# Reading a minibinder's interface with a Bacteroidota glutaredoxin

The surface this minibinder covers on a Bacteroidota glutaredoxin is mostly helical. An early helix of the target offers two arginines, a methionine, a histidine and a serine, while helices near the end of the chain add a patch of tyrosine, cysteine and leucines with a polar rim.

Target sequence: MKANIREIRIFYNPEIRSHRMAVAHAQSLAPFVEAYAYDKAPLNDTCWEEILKALGVHPKELLNKADTYYQENIKGHDFDEEGWIHILRHNPFLIQSPIAVRGHKAVICKMPTDIYRLMDTEECQELLKHEEFINGETLCS

Starting binder, 81 residues: NRDERLIERMLKEFEKKAESLVKRAKRRGADEKEIVKILFELQSEFMNEADKRDISDESVIAALKRFRKVMRKILERFRNQ

Predicted structure:
């Protein structure tokens, strides 16, 4: 799959302020940001497979384990990879943090500023060379 | 308004602390990449505080733009000294 380092895709819950702040930070890091609410995101099985591989975490680490639904229906069950992806696709309300993707990298944004882990120092240096950096808009002065 | 006053105070504190850190790093022989790292790490510390405050989404977005402008100014200033 071709990586697009000029684009950040971020998946989030728009009703949660900290999630919206992660989107705002994403907009300061890339000229193009695609922000998707989890329940409307175009996340098929292949997309989830790629995200999980890039994150390098077990899928259950994405879920709010304190949620009653998780405790009653997911805790203690063995699922294969397809089963976990099914859970993620059909239970977006359980996903507790934004997930941001850039090229082949992905991060879980437990705090909005965790999104800066998508960037290495050279990429950050490049950001300071440009006059504008929120969705291509020139900075207001 | 209250959001604007808070952001202005944060930017003044950021600039003062950033200039101090960058000046000390330059005396140690730090290259530009280390200076950039210092600036983004410090900005993240300040934005973590702002993200937790009861201020509007619009004000946080405006703050991000202003932080980036100050960071560019500091970097350019120390390049020219």
């Amino acid at each position: 799959m071709k990586a697009n380092i000029r684009e950040i895709r971020i998946f989030y819950n728009p009703e949660i302020r900290s999630h919206r702040m992660a989107v705002a930070h994403a907009q300061s890091l890339a000229p193009f940001v695609e922000a998707y609410a989890y329940d409307k995101a175009p996340l098929n099985d292949t997309c989830w497979e790629e995200i999980l591989k890039a994150l390098g975490v077990h899928p259950k680490e994405l879920l709010n384990k304190a949620d009653t639904y998780y405790q009653e229906n997911i805790k203690g069950h063995d699922f294969d990879e397809e089963g976990w992806i099914h859970i993620l696709r059909h239970n977006p309300f359980l996903i507790q943090s934004p997930i941001a993707v850039r090229g082949h990298k992905a991060v879980i944004c437990k705090m909005p500023t965790d999104i800066y882990r998508l960037m290495d120092t050279e990429e950050c240096q490049e950001l300071l060379k440009h006059e504008e950096f929120i969705n291509g808009e020139t900075l207001c002065s | 308004n209250r959001d604007e006053r808070l952001i202005e105070r944060m930017l003044k504190e950021f600039e003062k602390k950033a200039e101090s850190l960058v000046k000390r790093a330059k005396r140690r022989g730090a290259d530009e990449k280390e200076i950039v790292k210092i600036l983004f790490e410090l900005q993240s510390e300040f934005m973590n505080e702002a993200d937790k405050r009861d201020i509007s989404d619009e004000s946080v977005i405006a703050a991000l733009k202003r932080f980036r402008k100050v960071m560019r100014k500091i970097l350019e200033r120390f390049r020219n000294q």

The binder's second helix runs from target Gln125 past Tyr116 to His25. The following loop meets target Arg17, and the third helix returns across Met21 and Ser28 to Leu128. All structures and outcomes here come from computation, not experiment.

Each step makes substitutions in the current lead, the best design so far, and is compared with it. Substituted residues always belong to the binder, and the partners they touch to the target.

## The Tyr116 patch and the early helix

Step 1 changes phenylalanine 40 to methionine, serine 44 to isoleucine and lysine 65 to tyrosine. The phenylalanine lies against target Tyr116, Cys124, Leu127 and Leu128, the serine against Thr113, and the lysine against Ile134. The modelled interface improves, and this becomes the current lead. Binder Met40 keeps only Tyr116 and Cys124, Ile44 adds Tyr116, and Tyr65 settles on Ser28. More nonpolar cover for Tyr116 may help, though no single substitution can take the credit.

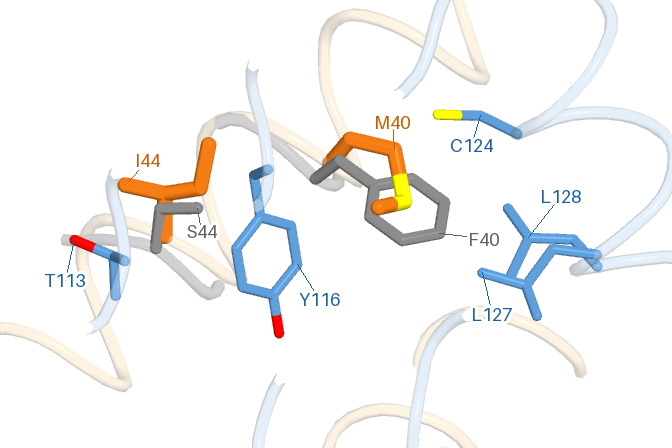
Phenylalanine 40 to methionine and serine 44 to isoleucine near target Thr113, Tyr116 and Cys124, with old side chains gray, new ones orange and target residues blue. Here and below, any dashes link polar atoms that lie close in one sampled model; a bond that most other predictions lack is treated as absent in the text.

Step 2 takes leucine 64 to isoleucine and tyrosine 65 to lysine. Both old residues touch target Ser28, and the leucine also meets His25. The variant ranks far worse. Binder Ile64 retains only His25, and Lys65 finds no lasting partner, so uncovering Ser28 is a plausible cost.

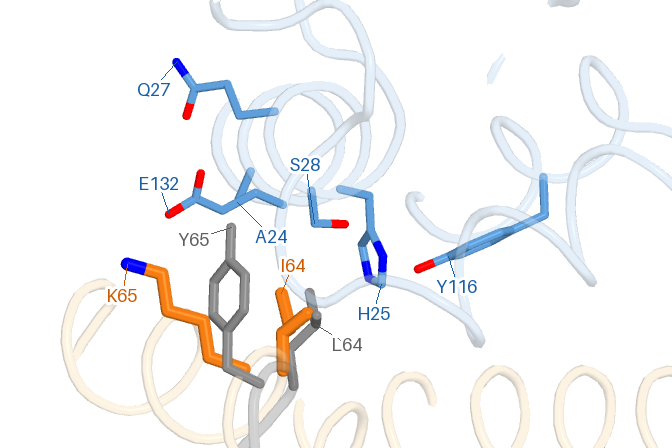
Leucine 64 to isoleucine and tyrosine 65 to lysine, near target His25 and Ser28.

In step 3, isoleucine 44 to methionine alters a contact with target Thr113 and Tyr116, while aspartate 57 to lysine replaces the salt-bridge partner of Arg17 and Arg20. The modelled interaction gets much weaker. Binder Met44 keeps just Tyr116, and Lys57 rests on Met21 and Ala24. Putting a positive charge beside two arginines probably trades attraction for repulsion.

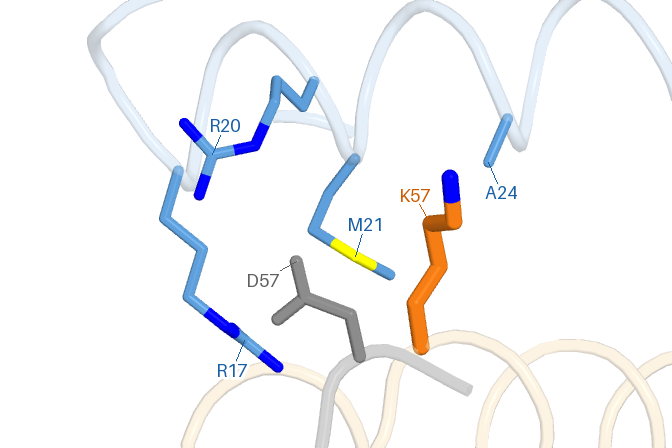
Aspartate 57 to lysine, beside target Arg17 and Arg20.

## The rim around Leu128

Step 4 changes glutamate 32 to asparagine, arginine 68 to alanine and arginine 72 to methionine. The originals hydrogen-bond, respectively, to target Gln125, to Ser28, and to the backbone of Leu127 and His130. The modelled interface deteriorates sharply, and the binder shifts position. Its Asn32 and Ala68 only graze the target, while Met72 lies on Leu128 and Lys129. Losing several polar anchors at once likely lets it slide.

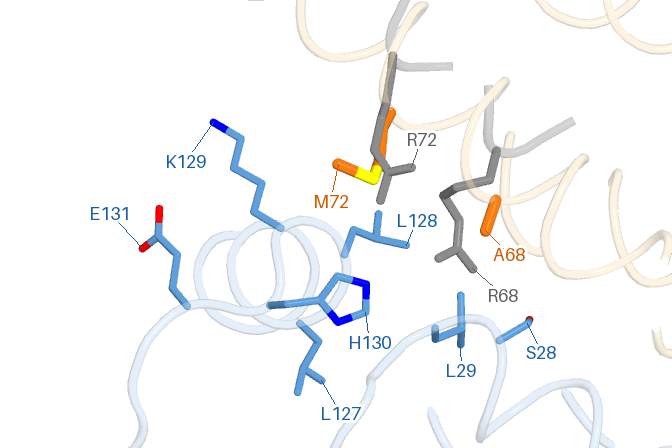
Arginine 72 to methionine and arginine 68 to alanine, near target Ser28 and Leu128.

Step 5 combines arginine 24 to glutamate, leucine 64 to isoleucine and arginine 72 to lysine. Binder Arg24 has no regular partner, Leu64 touches His25 and Ser28, and Arg72 bonds to the backbone around Leu128. The ranking is essentially unchanged, and the current lead stays. Binder Glu24 remains unengaged, Ile64 meets Ala24 and His25, and Lys72 keeps only Leu128. The backbone bonds of Arg72 therefore seem dispensable here.

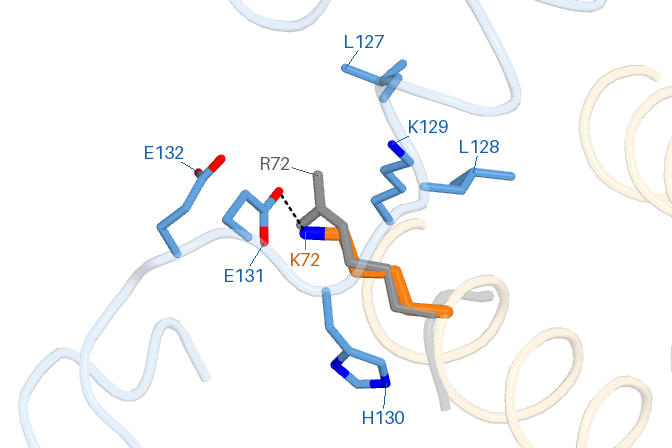
Arginine 72 to lysine, near target Leu127, Leu128 and His130.

Step 6 pairs isoleucine 55 to valine, in the loop whose backbone bonds to target Arg17, with arginine 72 to lysine, again at Leu127, Leu128 and His130. The pair is predicted to improve binding and is carried forward in the current lead. Binder Val55 keeps the backbone bond, and Arg53 gains one to Arg17. Its Lys72 now forms a salt bridge with Glu131 and touches Ile134. That bridge may help, but the same lysine lacks it in step 5, so context appears to matter.

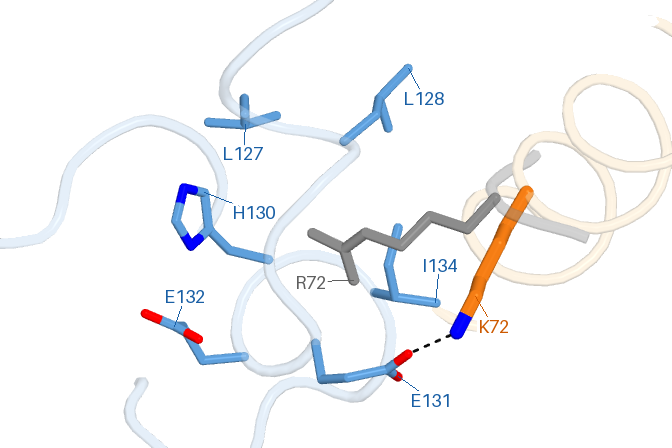
Arginine 72 to lysine, with target Glu131 and Ile134.

## Between Met21 and Pro112

Step 7 changes aspartate 51 to phenylalanine and leucine 64 to isoleucine. The aspartate sits against target Met21 and Pro112, hydrogen-bonds to His25 and makes a backbone bond to Arg17; the leucine touches His25 and Ser28. Predicted binding holds level, and neither substitution is kept. Binder Phe51 spreads over Arg17, Ser18, Met21 and Pro112, and Ile64 trades Ser28 for Ala24. Broader packing may offset the hydrogen bonds lost at position 51 and in the loop.

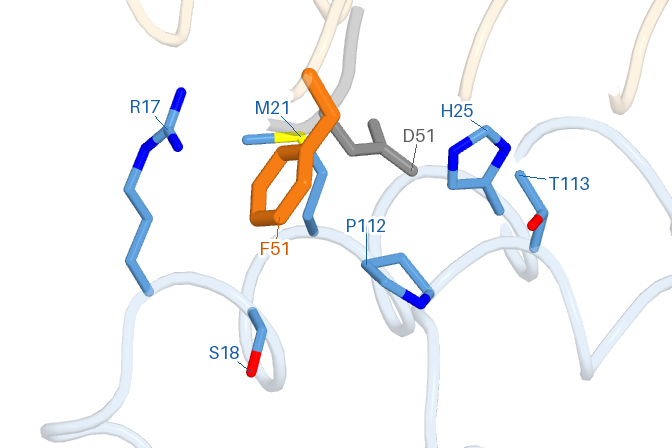
Aspartate 51 to phenylalanine, among target Arg17, Met21 and Pro112.

Step 8 tries aspartate 51 to leucine at the same His25 site, with leucine 75 to phenylalanine, where the old side chain just brushes target Leu128. This design ranks worse. Binder Leu51 keeps its other partners but cannot hydrogen-bond to His25, while Phe75 reaches Leu128 and Lys129. Perhaps leucine repays the lost bond less well than a broad ring does.

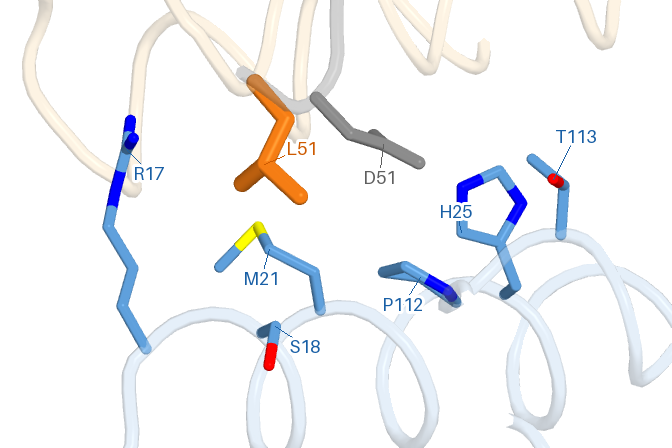
Aspartate 51 to leucine, near target Met21, His25 and Pro112.

Step 9 brings aspartate 51 to tyrosine, again replacing the partner of target His25, and methionine 71 to phenylalanine, at a contact with Leu128. The variant is predicted to bind much more weakly. Binder Tyr51 still bonds to His25 but touches Thr113 instead of Pro112, and Phe71 adds Cys124. Binder positions 51 and 53 lose their bonds to Arg17, and Asp57 its bridge to Arg20, suggesting that the added bulk disturbs this polar network.

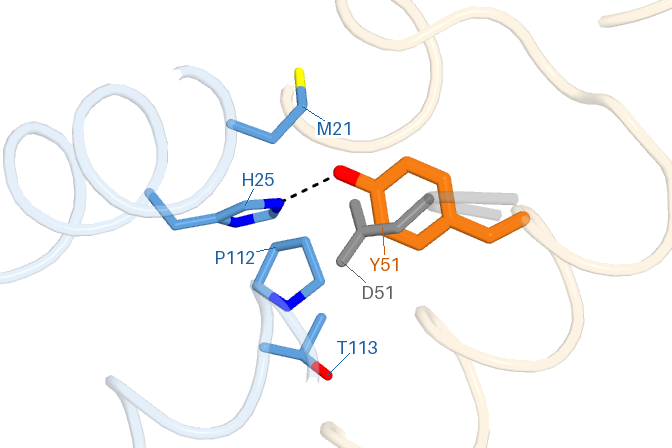
Aspartate 51 to tyrosine, near target His25 and Thr113.

## From Cys124 across to His25

Step 10 changes valine 36 to threonine and glutamine 43 to glycine. The valine nestles among target Thr121, Cys124, Gln125 and Leu128, whereas the glutamine hardly reaches Tyr116. The modelled interface deteriorates badly. Binder Thr36 holds only Cys124 and Gln125, and Gly43 has no stable contact. A hydroxyl may suit this nonpolar spot poorly, and glycine may also loosen the helix.

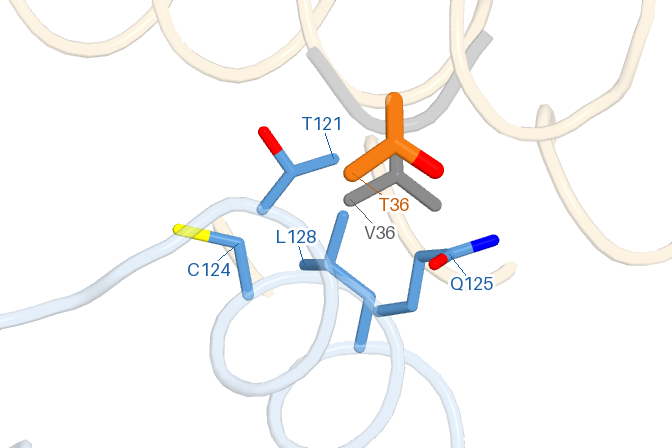
Valine 36 to threonine, among target Thr121, Cys124, Gln125 and Leu128.

Step 11 takes methionine 47 to tyrosine, aspartate 51 to glutamate and aspartate 57 to leucine. The first two originals meet target His25, and the third pairs with Arg17 and Arg20. The design ranks far worse. It cannot be placed reliably on the target, so its contacts are unknown. Crowding near His25 and removal of the salt bridges are possible causes.

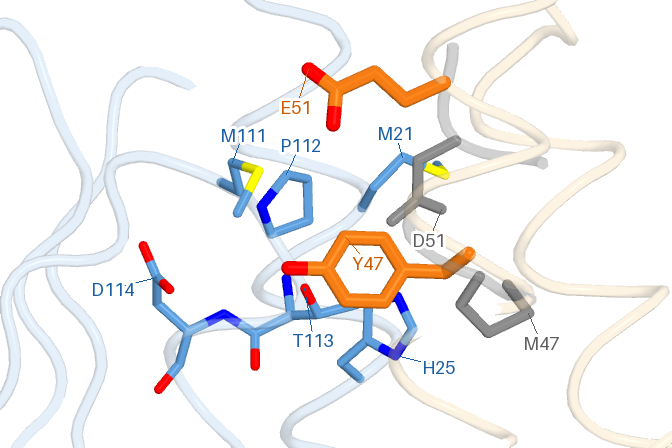
Aspartate 51 to glutamate and methionine 47 to tyrosine, overlaid on the earlier design's pose near target His25 and Pro112.

Step 12 changes methionine 40 to phenylalanine, leucine 64 to tyrosine and lysine 69 to phenylalanine. The methionine covers target Tyr116 and Cys124, the leucine His25 and Ser28, and the lysine Asn135. A much weaker modelled interaction follows. Binder Phe40 keeps only Cys124, Tyr64 hydrogen-bonds to His25, and Phe69 meets Phe133. Since binder Val36 also loses Thr121 and Cys124, the new rings may keep the helices from seating closely.

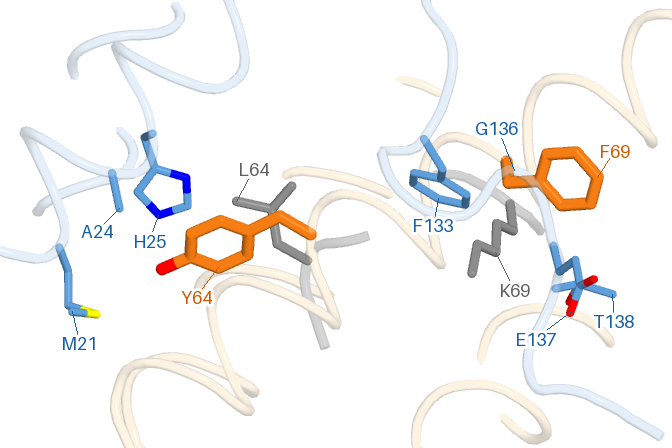
Leucine 64 to tyrosine and lysine 69 to phenylalanine, near target His25 and Phe133.

## Ser28 and the stretch around Phe133

Step 13 combines methionine 47 to histidine, leucine 64 to isoleucine and arginine 68 to glutamine. The methionine and leucine touch target His25, while the arginine hydrogen-bonds to Ser28 and to the backbones of Ser28 and Phe133. The set is predicted to impair binding severely. Binder His47 gains neighbours, including Met21 and Pro112, and Ile64 keeps His25, but Gln68 loses both backbone bonds and Asn48 leaves Thr113. Those losses seem to outweigh the new packing.

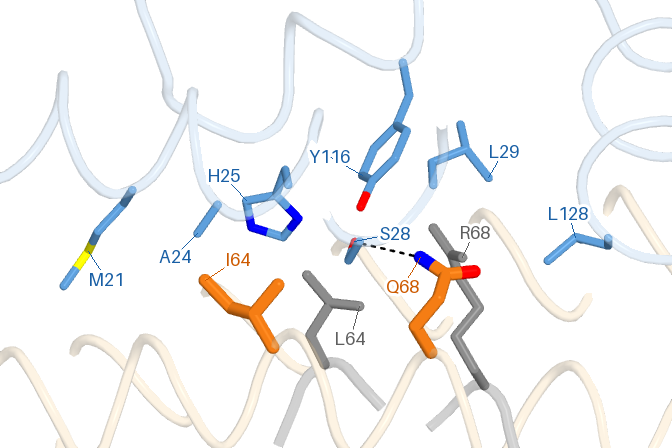
Arginine 68 to glutamine and leucine 64 to isoleucine, near target His25 and Ser28.

Step 14 changes tyrosine 65 to lysine and leucine 75 to glutamate. In the current lead, the tyrosine spans target Ser28, Phe133, Asn135 and Gly136, and the leucine skims Leu128. The modelled interaction gets weaker. Binder Lys65 only brushes Ile134 and Glu137, and Glu75 lies against Leu128. As in step 2, a flexible lysine looks like a poor replacement for the ring.

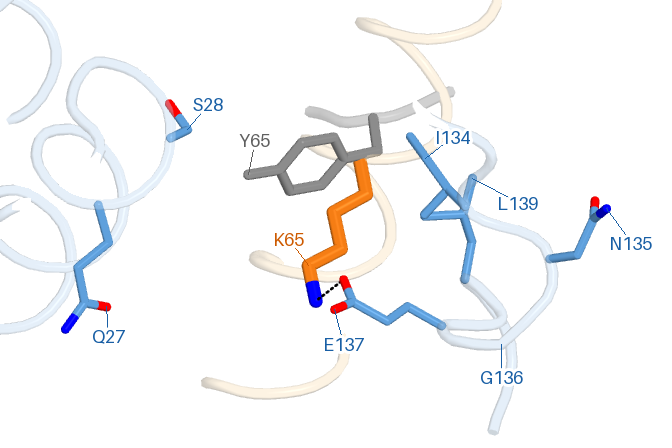
Tyrosine 65 to lysine, near target Ser28, Asn135 and Gly136.

Step 15 couples aspartate 51 to tyrosine, at the contact with target Arg17, Met21 and His25, with tyrosine 65 to isoleucine, between Ser28 and Phe133. The result ranks far worse. Binder Tyr51 holds His25 but leaves Arg17 and Met21, Ile65 touches only Leu139, and Arg68 loses Phe133 and Ile134. Both sites probably contribute.

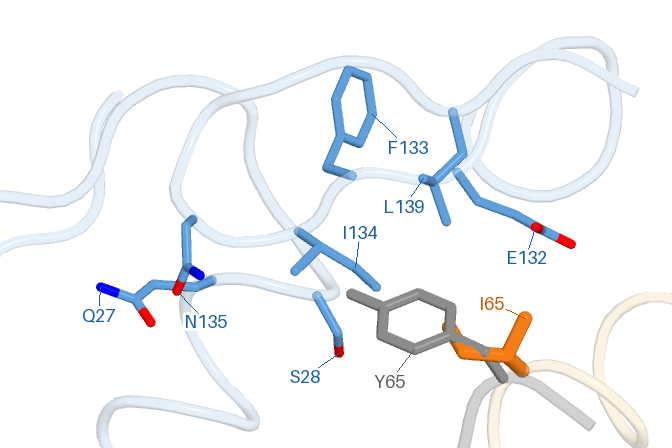
Tyrosine 65 to isoleucine, near target Ser28, Phe133 and Leu139.

In step 16, lysine 33 to glycine replaces the salt-bridge partner of target Glu122, and arginine 68 to glutamine replaces the link between Ser28 and Phe133. The variant is predicted to bind more weakly. Binder Gly33 makes little contact, and Gln68 bonds only to the Ser28 backbone. Glutamine appears too short to join the two target segments, though the lost bridge may also count.

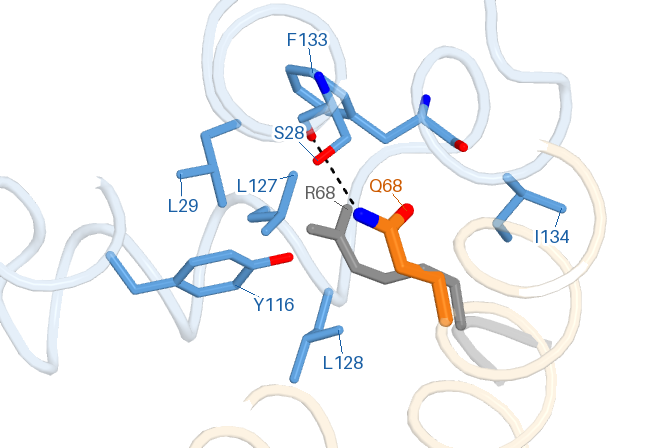
Arginine 68 to glutamine, near target Ser28 and Phe133.

## The Arg17 and Gln125 edges

Step 17 changes glutamate 32 to glutamine, aspartate 51 to leucine and arginine 53 to glutamate. The originals hydrogen-bond to target Gln125, His25 and, through the backbone, Arg17. The modelled interface deteriorates. Binder Gln32 and Glu53 scarcely reach their former partners, and Leu51 lies on Arg17, Met21 and Pro112 without the His25 bond. Several small polar losses may add up.

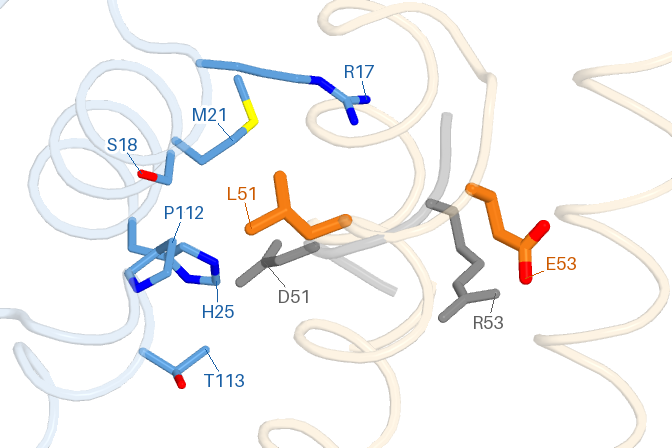
Aspartate 51 to leucine and arginine 53 to glutamate, near target Arg17 and His25.

Step 18 takes valine 36 to threonine, arginine 68 to leucine and arginine 77 to aspartate. Binder Val36 sits by target Gln125 and Leu128, Arg68 joins Ser28 to Phe133, and Arg77 has no consistent partner. Together they are predicted to impair binding greatly. Binder Thr36 again loses Leu128, Leu68 makes only glancing contact, and Asp77 stays unengaged. The first two are the likelier causes, although neither is tested alone.

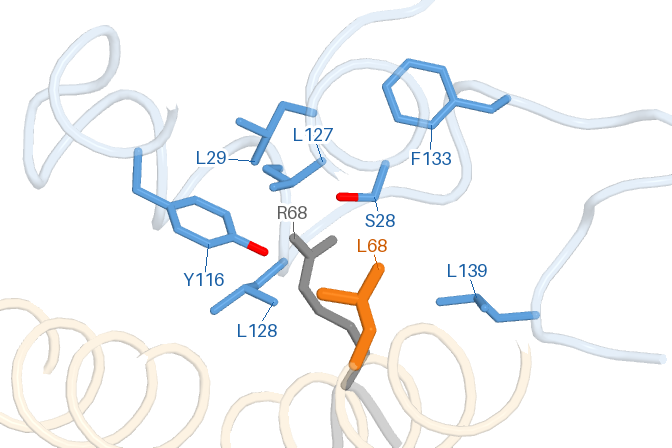
Arginine 68 to leucine, near target Ser28, Leu128 and Phe133.

## The whole interface

The best design overall comes from step 6 and ranks better than the start. It carries phenylalanine 40 to methionine, serine 44 to isoleucine, isoleucine 55 to valine, lysine 65 to tyrosine and arginine 72 to lysine, and its interface is predicted with confidence.

Final binder: NRDERLIERMLKEFEKKAESLVKRAKRRGADEKEIVKILMELQIEFMNEADKRDVSDESVIAALYRFRKVMKKILERFRNQ

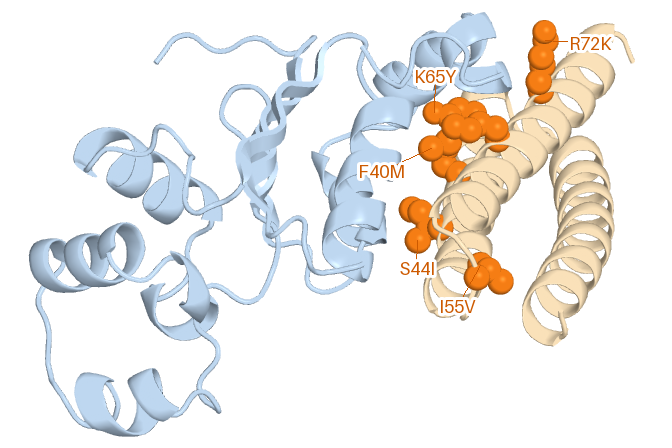
The final complex, with the target pale blue, the binder pale orange and side chains that differ from the start as orange spheres.

The predictions favor a binder with moderately sized nonpolar side chains, Val36, Met40 and Ile44, over the target's Tyr116, Cys124 and Leu128. Around them, they favor well-matched polar residues: binder Asp57 facing target Arg17 and Arg20, Asp51 bonding to His25, and Lys72 near Glu131. Where target Ser28 approaches Phe133, they prefer the ring of binder Tyr65 and the long hydrogen-bonding reach of Arg68.

In the binder, isoleucine at 64 and phenylalanine at 51 are tolerated in some combinations. The predictions disfavor removing the negative charge at 57, shortening 68, giving up the ring at 65, placing threonine at 36, using leucine or tyrosine at 51, and putting glycine in the second helix. Because every step changes several residues, each of these preferences is an inference from combined substitutions.